Biochemist: The target is a Basidiomycota osmotin thaumatin-like protein, or one domain of it: MKTSAALVALAASMTASAYTITFKNQCGYDVWPAVGKAPNGQVDTSVSFGAKLSPGQSVSWGIDNHQLGIRGWGRTGCDGNGANCATGACNGGLVCNDAGITAHAIYSEFGYGDAGQWGGERTYWDLSFVGGSVNIPARLSSTDGVSVTCTSNSCPTDQAYHQDGDNAAMRSSSISESFTHTFCP

The starting minibinder is: QFELAMIRKIKEIFKKEIAKGATPEELREMLEMFEKFVDQLSDYFESEEEKEESQEEKEEFKEVVEEALKK

The two are predicted to dock like this:
Amino acid sequence: MKTSAALVALAASMTASAYTITFKNQCGYDVWPAVGKAPNGQVDTSVSFGAKLSPGQSVSWGIDNHQLGIRGWGRTGCDGNGANCATGACNGGLVCNDAGITAHAIYSEFGYGDAGQWGGERTYWDLSFVGGSVNIPARLSSTDGVSVTCTSNSCPTDQAYHQDGDNAAMRSSSISESFTHTFCP
Amino acid sequence: QFELAMIRKIKEIFKKEIAKGATPEELREMLEMFEKFVDQLSDYFESEEEKEESQEEKEEFKEVVEEALKK
Repeated sequence: MKTSAALVALAASMTASAYTITFKNQCGYDVWPAVGKAPNGQVDTSVSFGAKLSPGQSVSWGIDNHQLGIRGWGRTGCDGNGANCATGACNGGLVCNDAGITAHAIYSEFGYGDAGQWGGERTYWDLSFVGGSVNIPARLSSTDGVSVTCTSNSCPTDQAYHQDGDNAAMRSSSISESFTHTFCP
Repeated sequence: QFELAMIRKIKEIFKKEIAKGATPEELREMLEMFEKFVDQLSDYFESEEEKEESQEEKEEFKEVVEEALKK
């Protein structure tokens, strides 16, 4: 019987300090996913990722599960350096240096909150295109089985924020859950 | 924005728990946690309007707690 190795592996897997955001490109065109962190009084590049995904490709990045202001999105029509994108553009090139503040895209958004004994530590998450548009149809799903889908600027207001003051689009999950942002779901 | 939506969501969680009954100690803990949470997020607001809205949320919840403590 192989009991000791299984016990060690199980114990090692119980202490996650990060969640994963996976971007999956189901579009018929290239998408350049990006992840950034909203400024906290000044530019914050402590969380910055970017890549190019051909149709059918995926990429994953780990995020400390106590972060605030995390956002992910997709860019289209970028050049060979990941710059000069037609939609979703940021500053910095393939890896943005401005958290996509001016991207005007549909975003996945993530933030840590702790409700103490009244709910504990959770990741709050949504889709939002406030100040922009649904430049790429999106689905955001959690490993706990909850998902939201927004494929146009007219998607339901319980699936994405359309404007400030909307109040039905936010979800939450345990800080142990991970997420997939699917382009063209 | 997202930060303001988080503040509102946590406020509603706490209000529901207060409605089920909370001890004075729990009420004070909720208020302290909520105020700290709002203050933590205040640097992420880009507009003065969002900052003002967040302070309104903080004051509203303080009033809810203070009313509950009178009982």

Where do they meet?

Structural biologist: The binder's first two helices lie across target strands bearing Gly111, Ala115 and Tyr124, and loops bearing Leu68, Trp118 and Met170. All structures and binding effects here are predictions from computer models, not measurements.

Biochemist: Would I13V make the binder better?

Structural biologist: Probably not; it looks worse. Ile13, in the first helix, rests against the target's Trp118. Valine is a carbon shorter and only grazes the ring, which may explain the loss.

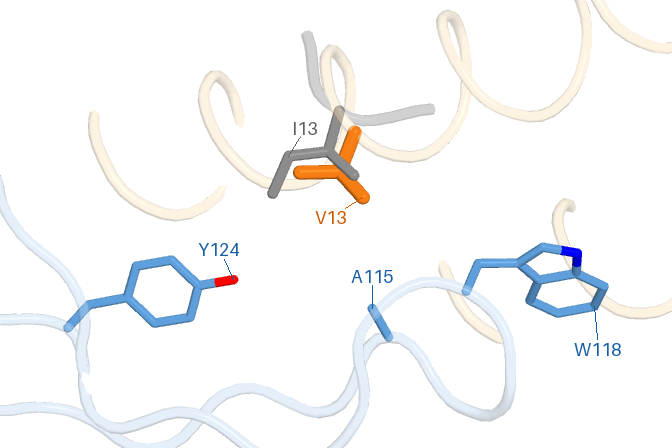
I13V near target Ala115, Trp118 and Tyr124, with the old side chain gray, the new one orange and target residues blue. Throughout, dashed lines are the polar contacts of just the one model drawn; some don't hold up in repeat predictions, and the text doesn't count them.

Biochemist: Can you tell me whether E29D improves or worsens binding?

Structural biologist: It is predicted to worsen it. Glu29 meets the target's Trp118 from the second helix. Aspartate keeps the charge but hardly reaches the ring, and the binder's Ile13 loses its contact there too.

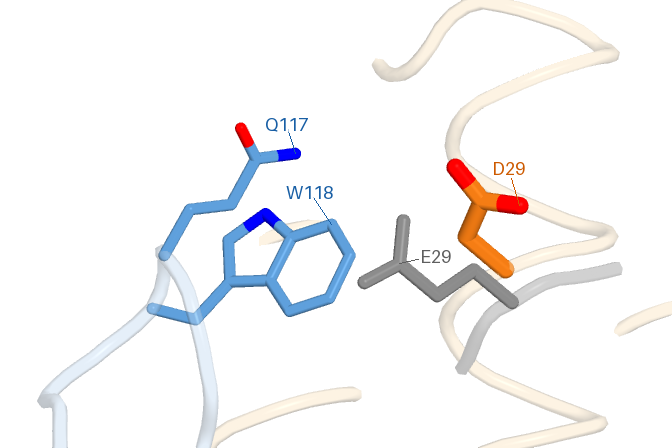
E29D beside target Gln117 and Trp118.

Biochemist: What happens to binding in the E26F variant?

Structural biologist: It likely drops sharply. Glu26, in the second helix, also lies against the target's Trp118. Phenylalanine keeps that contact and adds target Gln117, while the binder's Ile13 comes off Trp118. A hydrophobic group may be ill suited to this spot.

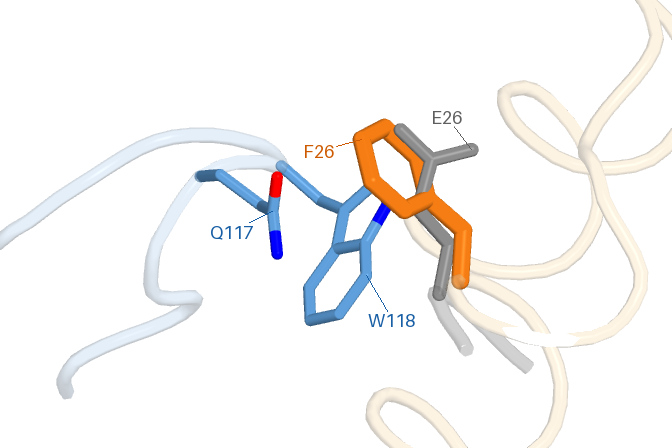
E26F beside target Gln117 and Trp118.

Biochemist: Would F2Y help?

Structural biologist: Probably not; it looks far worse. Phe2, early in the first helix, nestles among target residues Glu109 to Gly111, Tyr124 to Asp126, and Met170. Tyrosine hydrogen-bonds to the backbone of Gly111 and Tyr124 but loses packing against Tyr124 and Trp125. Accommodating its hydroxyl seems to spoil a close fit.

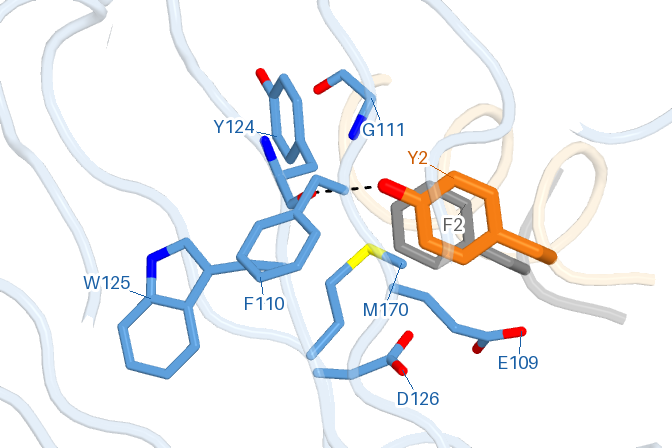
F2Y among target Glu109, Phe110, Gly111, Tyr124, Trp125, Asp126 and Met170.

Biochemist: Does Q40E improve or worsen binding?

Structural biologist: Neither; the prediction is neutral. Gln40, in the second helix, leans on the target's Leu68, whereas glutamate finds no lasting partner. That contact apparently matters little.

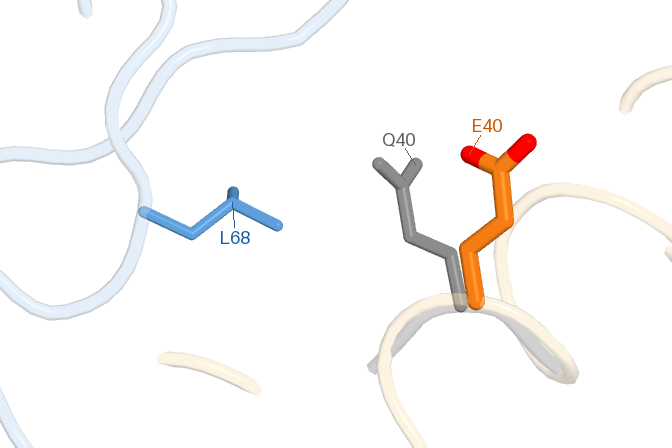
Q40E near target Leu68.

Biochemist: What happens to binding with F2V?

Structural biologist: It likely falls a long way. Of the target residues around the Phe2 ring, valine retains only Glu109. It is hydrophobic, but presumably too small to fill the space.

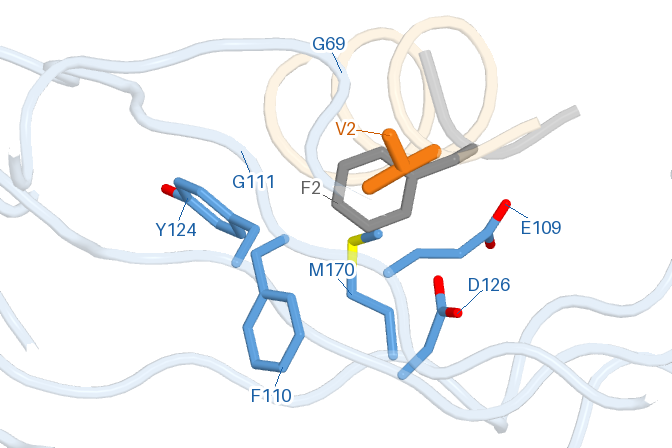
F2V near target Glu109, Phe110, Gly111, Tyr124, Asp126 and Met170.

Biochemist: Would M30V make the binder better?

Structural biologist: Probably not; it looks worse. Valine still touches the target's Trp118, as Met30 does from the second helix, but binder Glu26 and Glu29 leave the ring while Ile18 and Ala22 meet it. The short, branched side chain may rearrange the packing unfavorably.

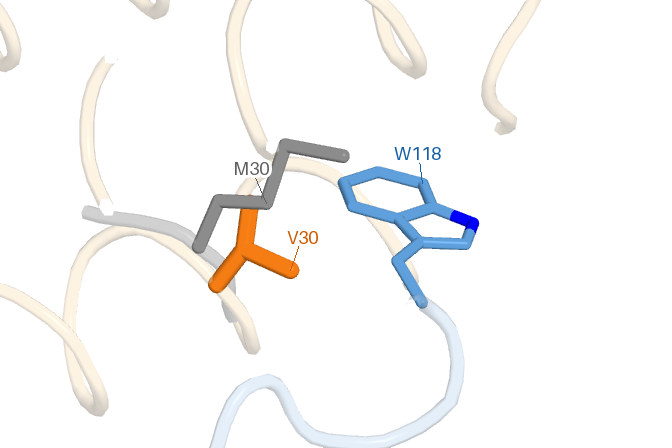
M30V beside target Trp118.

Biochemist: Can you tell me whether E29Q improves or worsens binding?

Structural biologist: Neither; it looks neutral in the model. Glutamine keeps glutamate's contact with target Trp118 and hydrogen-bonds to target Gln117, though binder Ile13 slips off the ring. Taken with the aspartate result, this suggests length matters more than charge here.

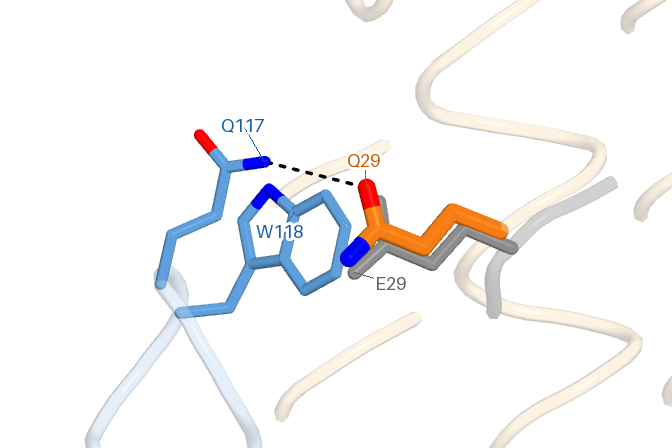
E29Q beside target Gln117 and Trp118.

Biochemist: What happens to binding in the A5G variant?

Structural biologist: It likely goes up. Ala5, in the first helix, presses on the target's Tyr161 and Met170, and glycine only brushes them. Removing the methyl might ease crowding, but the contacts don't establish why it helps. A5G is now the best design so far.

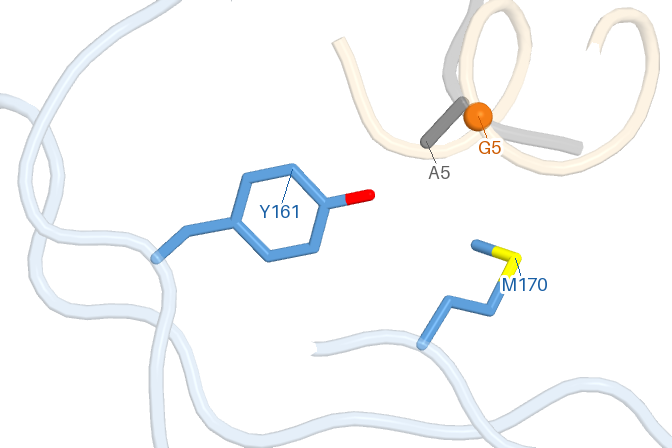
A5G near target Tyr161 and Met170.

Biochemist: Would adding F14Y make it better?

Structural biologist: Probably, yes. Phe14, in the first helix, sits against the target's Ala115 and Trp118. Tyrosine keeps both contacts and adds a hydrogen bond to the Ala115 backbone, so its hydroxyl seems to find a partner without displacing the ring. A5G+F14Y becomes the best design so far, and the base for further mutations.

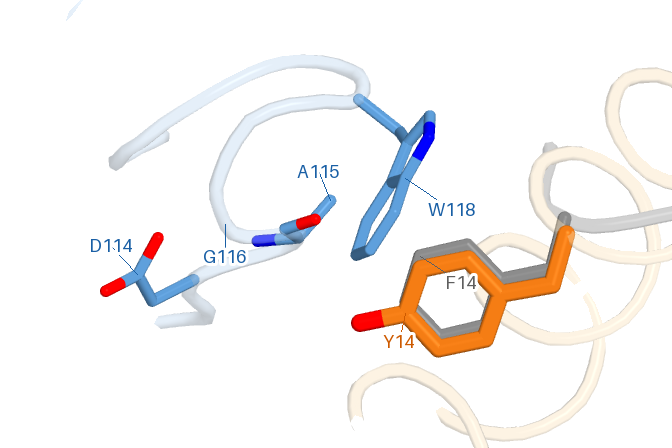
F14Y near target Asp114, Ala115, Gly116 and Trp118.

Biochemist: Does I10F improve or worsen binding?

Structural biologist: The model says it worsens it. Ile10, in the first helix, touches the target's Tyr124, and phenylalanine also reaches Gly113, Asp114 and Ala115. However, binder Met33 loses target Asp114, and binder Tyr44 loses a hydrogen bond to target Lys37. The ring may crowd its neighbors.

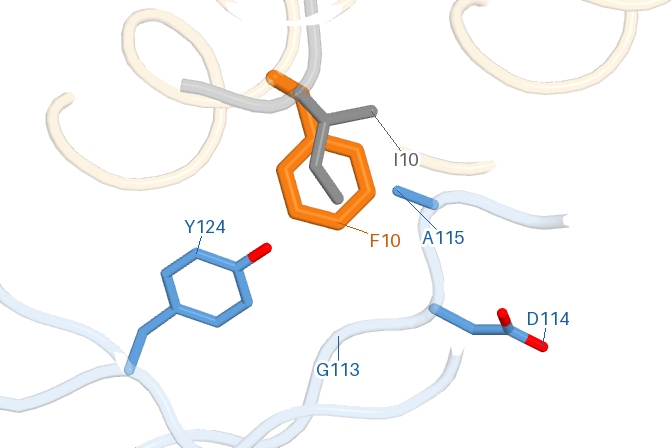
I10F near target Gly113, Asp114, Ala115 and Tyr124.

Biochemist: What happens to binding with L41G?

Structural biologist: It likely drops steeply. Leu41, in the second helix, makes a hydrophobic contact with the target's Leu68 that glycine cannot replace. Glycine may also loosen the helix, and nearby binder Asp43 loses its backbone hydrogen bond to target Gly41.

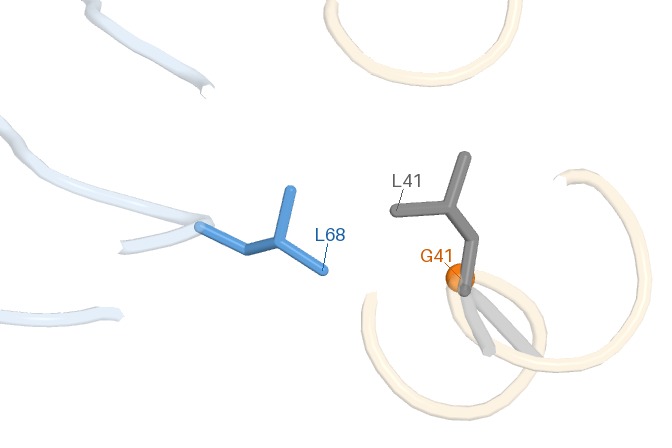
L41G near target Leu68.

Biochemist: Would I13F make the binder better?

Structural biologist: Probably not; it looks worse than the best design so far. Despite its size, phenylalanine makes only glancing contact with the target's Trp118, where isoleucine packs. Shape seems to count for more than bulk.

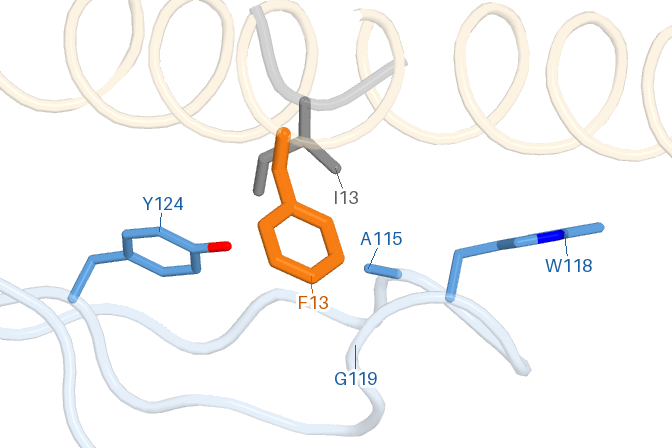
I13F near target Ala115, Trp118, Gly119 and Tyr124.

Biochemist: Can you tell me whether E26D improves or worsens binding?

Structural biologist: Neither; the predicted binding is about the same. Aspartate preserves both the negative charge and the contact with target Trp118, so this position appears to tolerate shortening.

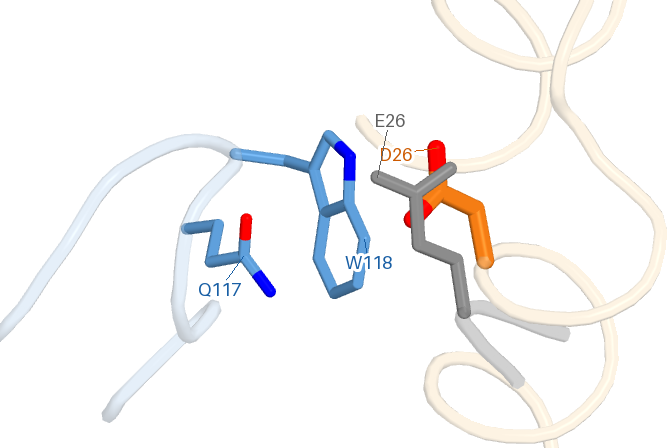
E26D beside target Gln117 and Trp118.

Biochemist: And what happens with E26L?

Structural biologist: Binding likely goes down. Leucine touches target Trp118 as glutamate does, but hydrogen bonds from binder Glu29 to target Gln117 and from binder Tyr44 to target Lys37 disappear. Both hydrophobic replacements fare worse than either acid, suggesting a preference for a polar, perhaps negative, group.

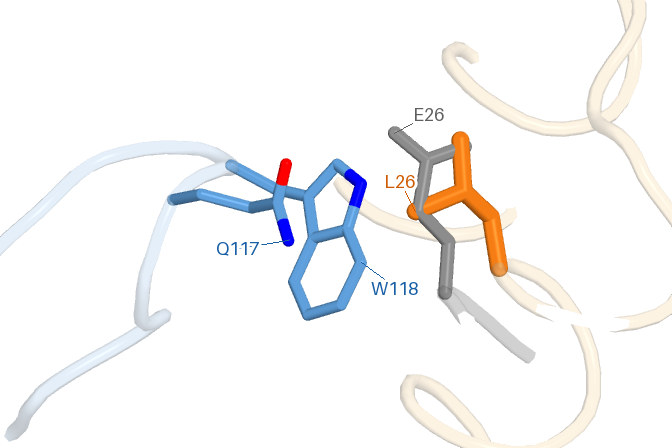
E26L beside target Gln117 and Trp118.

Biochemist: Would Y14R help?

Structural biologist: Probably not; it looks much worse. Arginine still touches target Ala115 and hydrogen-bonds to target Tyr124, but gives up tyrosine's bond to the Ala115 backbone and its packing on Trp118. A flexible, charged chain seems a poor substitute for an aromatic ring here.

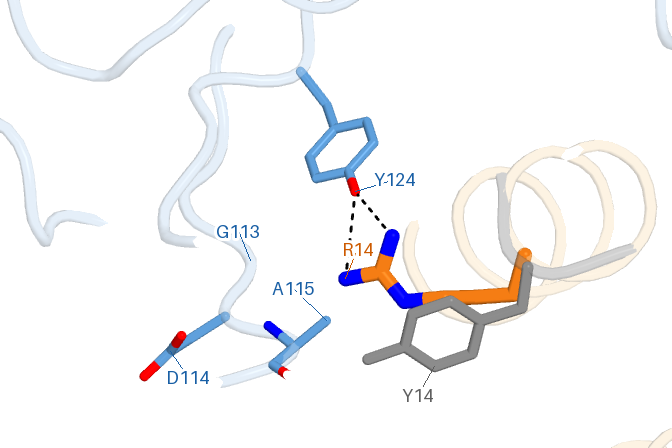
Y14R near target Gly113, Asp114, Ala115 and Tyr124, with the old binder laid onto the new pose.

Biochemist: Does M6S improve or worsen binding?

Structural biologist: It is expected to worsen it greatly. Met6, in the first helix, spans the target's Gly111, Tyr124 and Met170. Small, polar serine reaches only Tyr124, probably leaving a gap, and the binder's neighboring Phe2 loses contact with target Asp126.

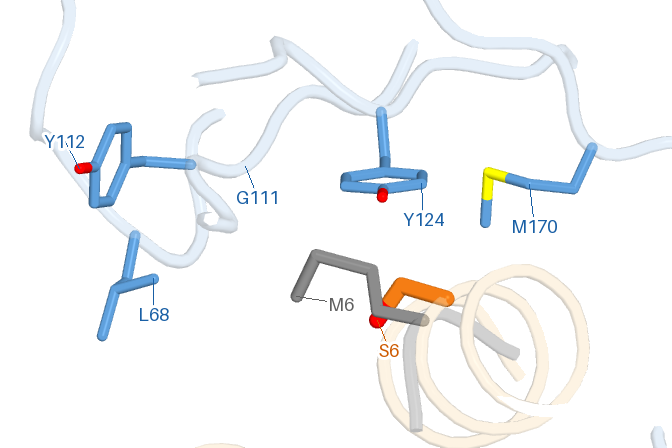
M6S near target Leu68, Gly111, Tyr112, Tyr124 and Met170.

Biochemist: What happens to binding in the I13T variant?

Structural biologist: It likely falls sharply. Like valine and phenylalanine, threonine scarcely meets the target's Trp118. It also puts a hydroxyl where isoleucine offers only hydrocarbon, which may explain the larger penalty.

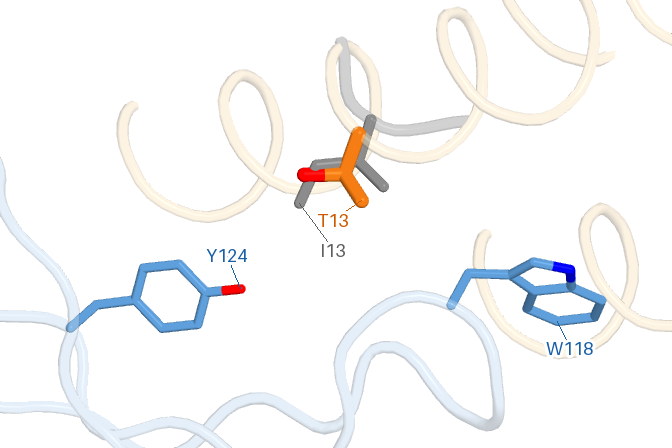
I13T near target Trp118 and Tyr124.

Biochemist: Which design is best overall?

Structural biologist: A5G+F14Y, which has a confidently modelled interface and is predicted to bind better than the start. Its sequence is: QFELGMIRKIKEIYKKEIAKGATPEELREMLEMFEKFVDQLSDYFESEEEKEESQEEKEEFKEVVEEALKK

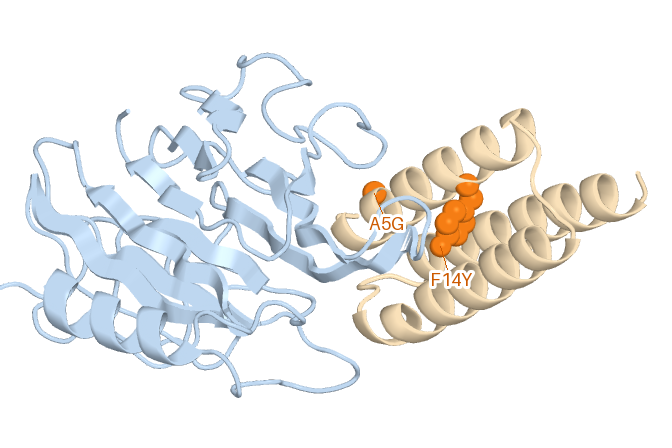
The final complex, with the target pale blue, the binder pale orange and the changed side chains as orange spheres.

Biochemist: So what does this target want from a binder?

Structural biologist: The predictions favor well-fitted hydrophobic side chains at binder positions 2, 6, 10 and 41: phenylalanine and methionine near the target's Gly111, Tyr124 and Met170, isoleucine against Tyr124, and leucine against Leu68. They prefer glycine to alanine at position 5, while position 40 accepts glutamine or glutamate.

Around the target's Trp118, they favor binder Ile13, Met30 and Tyr14, the last also hydrogen-bonding to the target's Ala115 backbone. Position 26 does best with an acid, and 29 with the reach of glutamate or glutamine.

They argue against shrinking positions 2, 6, 13, 29, 30 or 41, and against tyrosine at 2, phenylalanine at 10 or 13, arginine at 14 and hydrophobic groups at 26. An extra contact or hydrogen bond seems worth having only when the surrounding packing survives.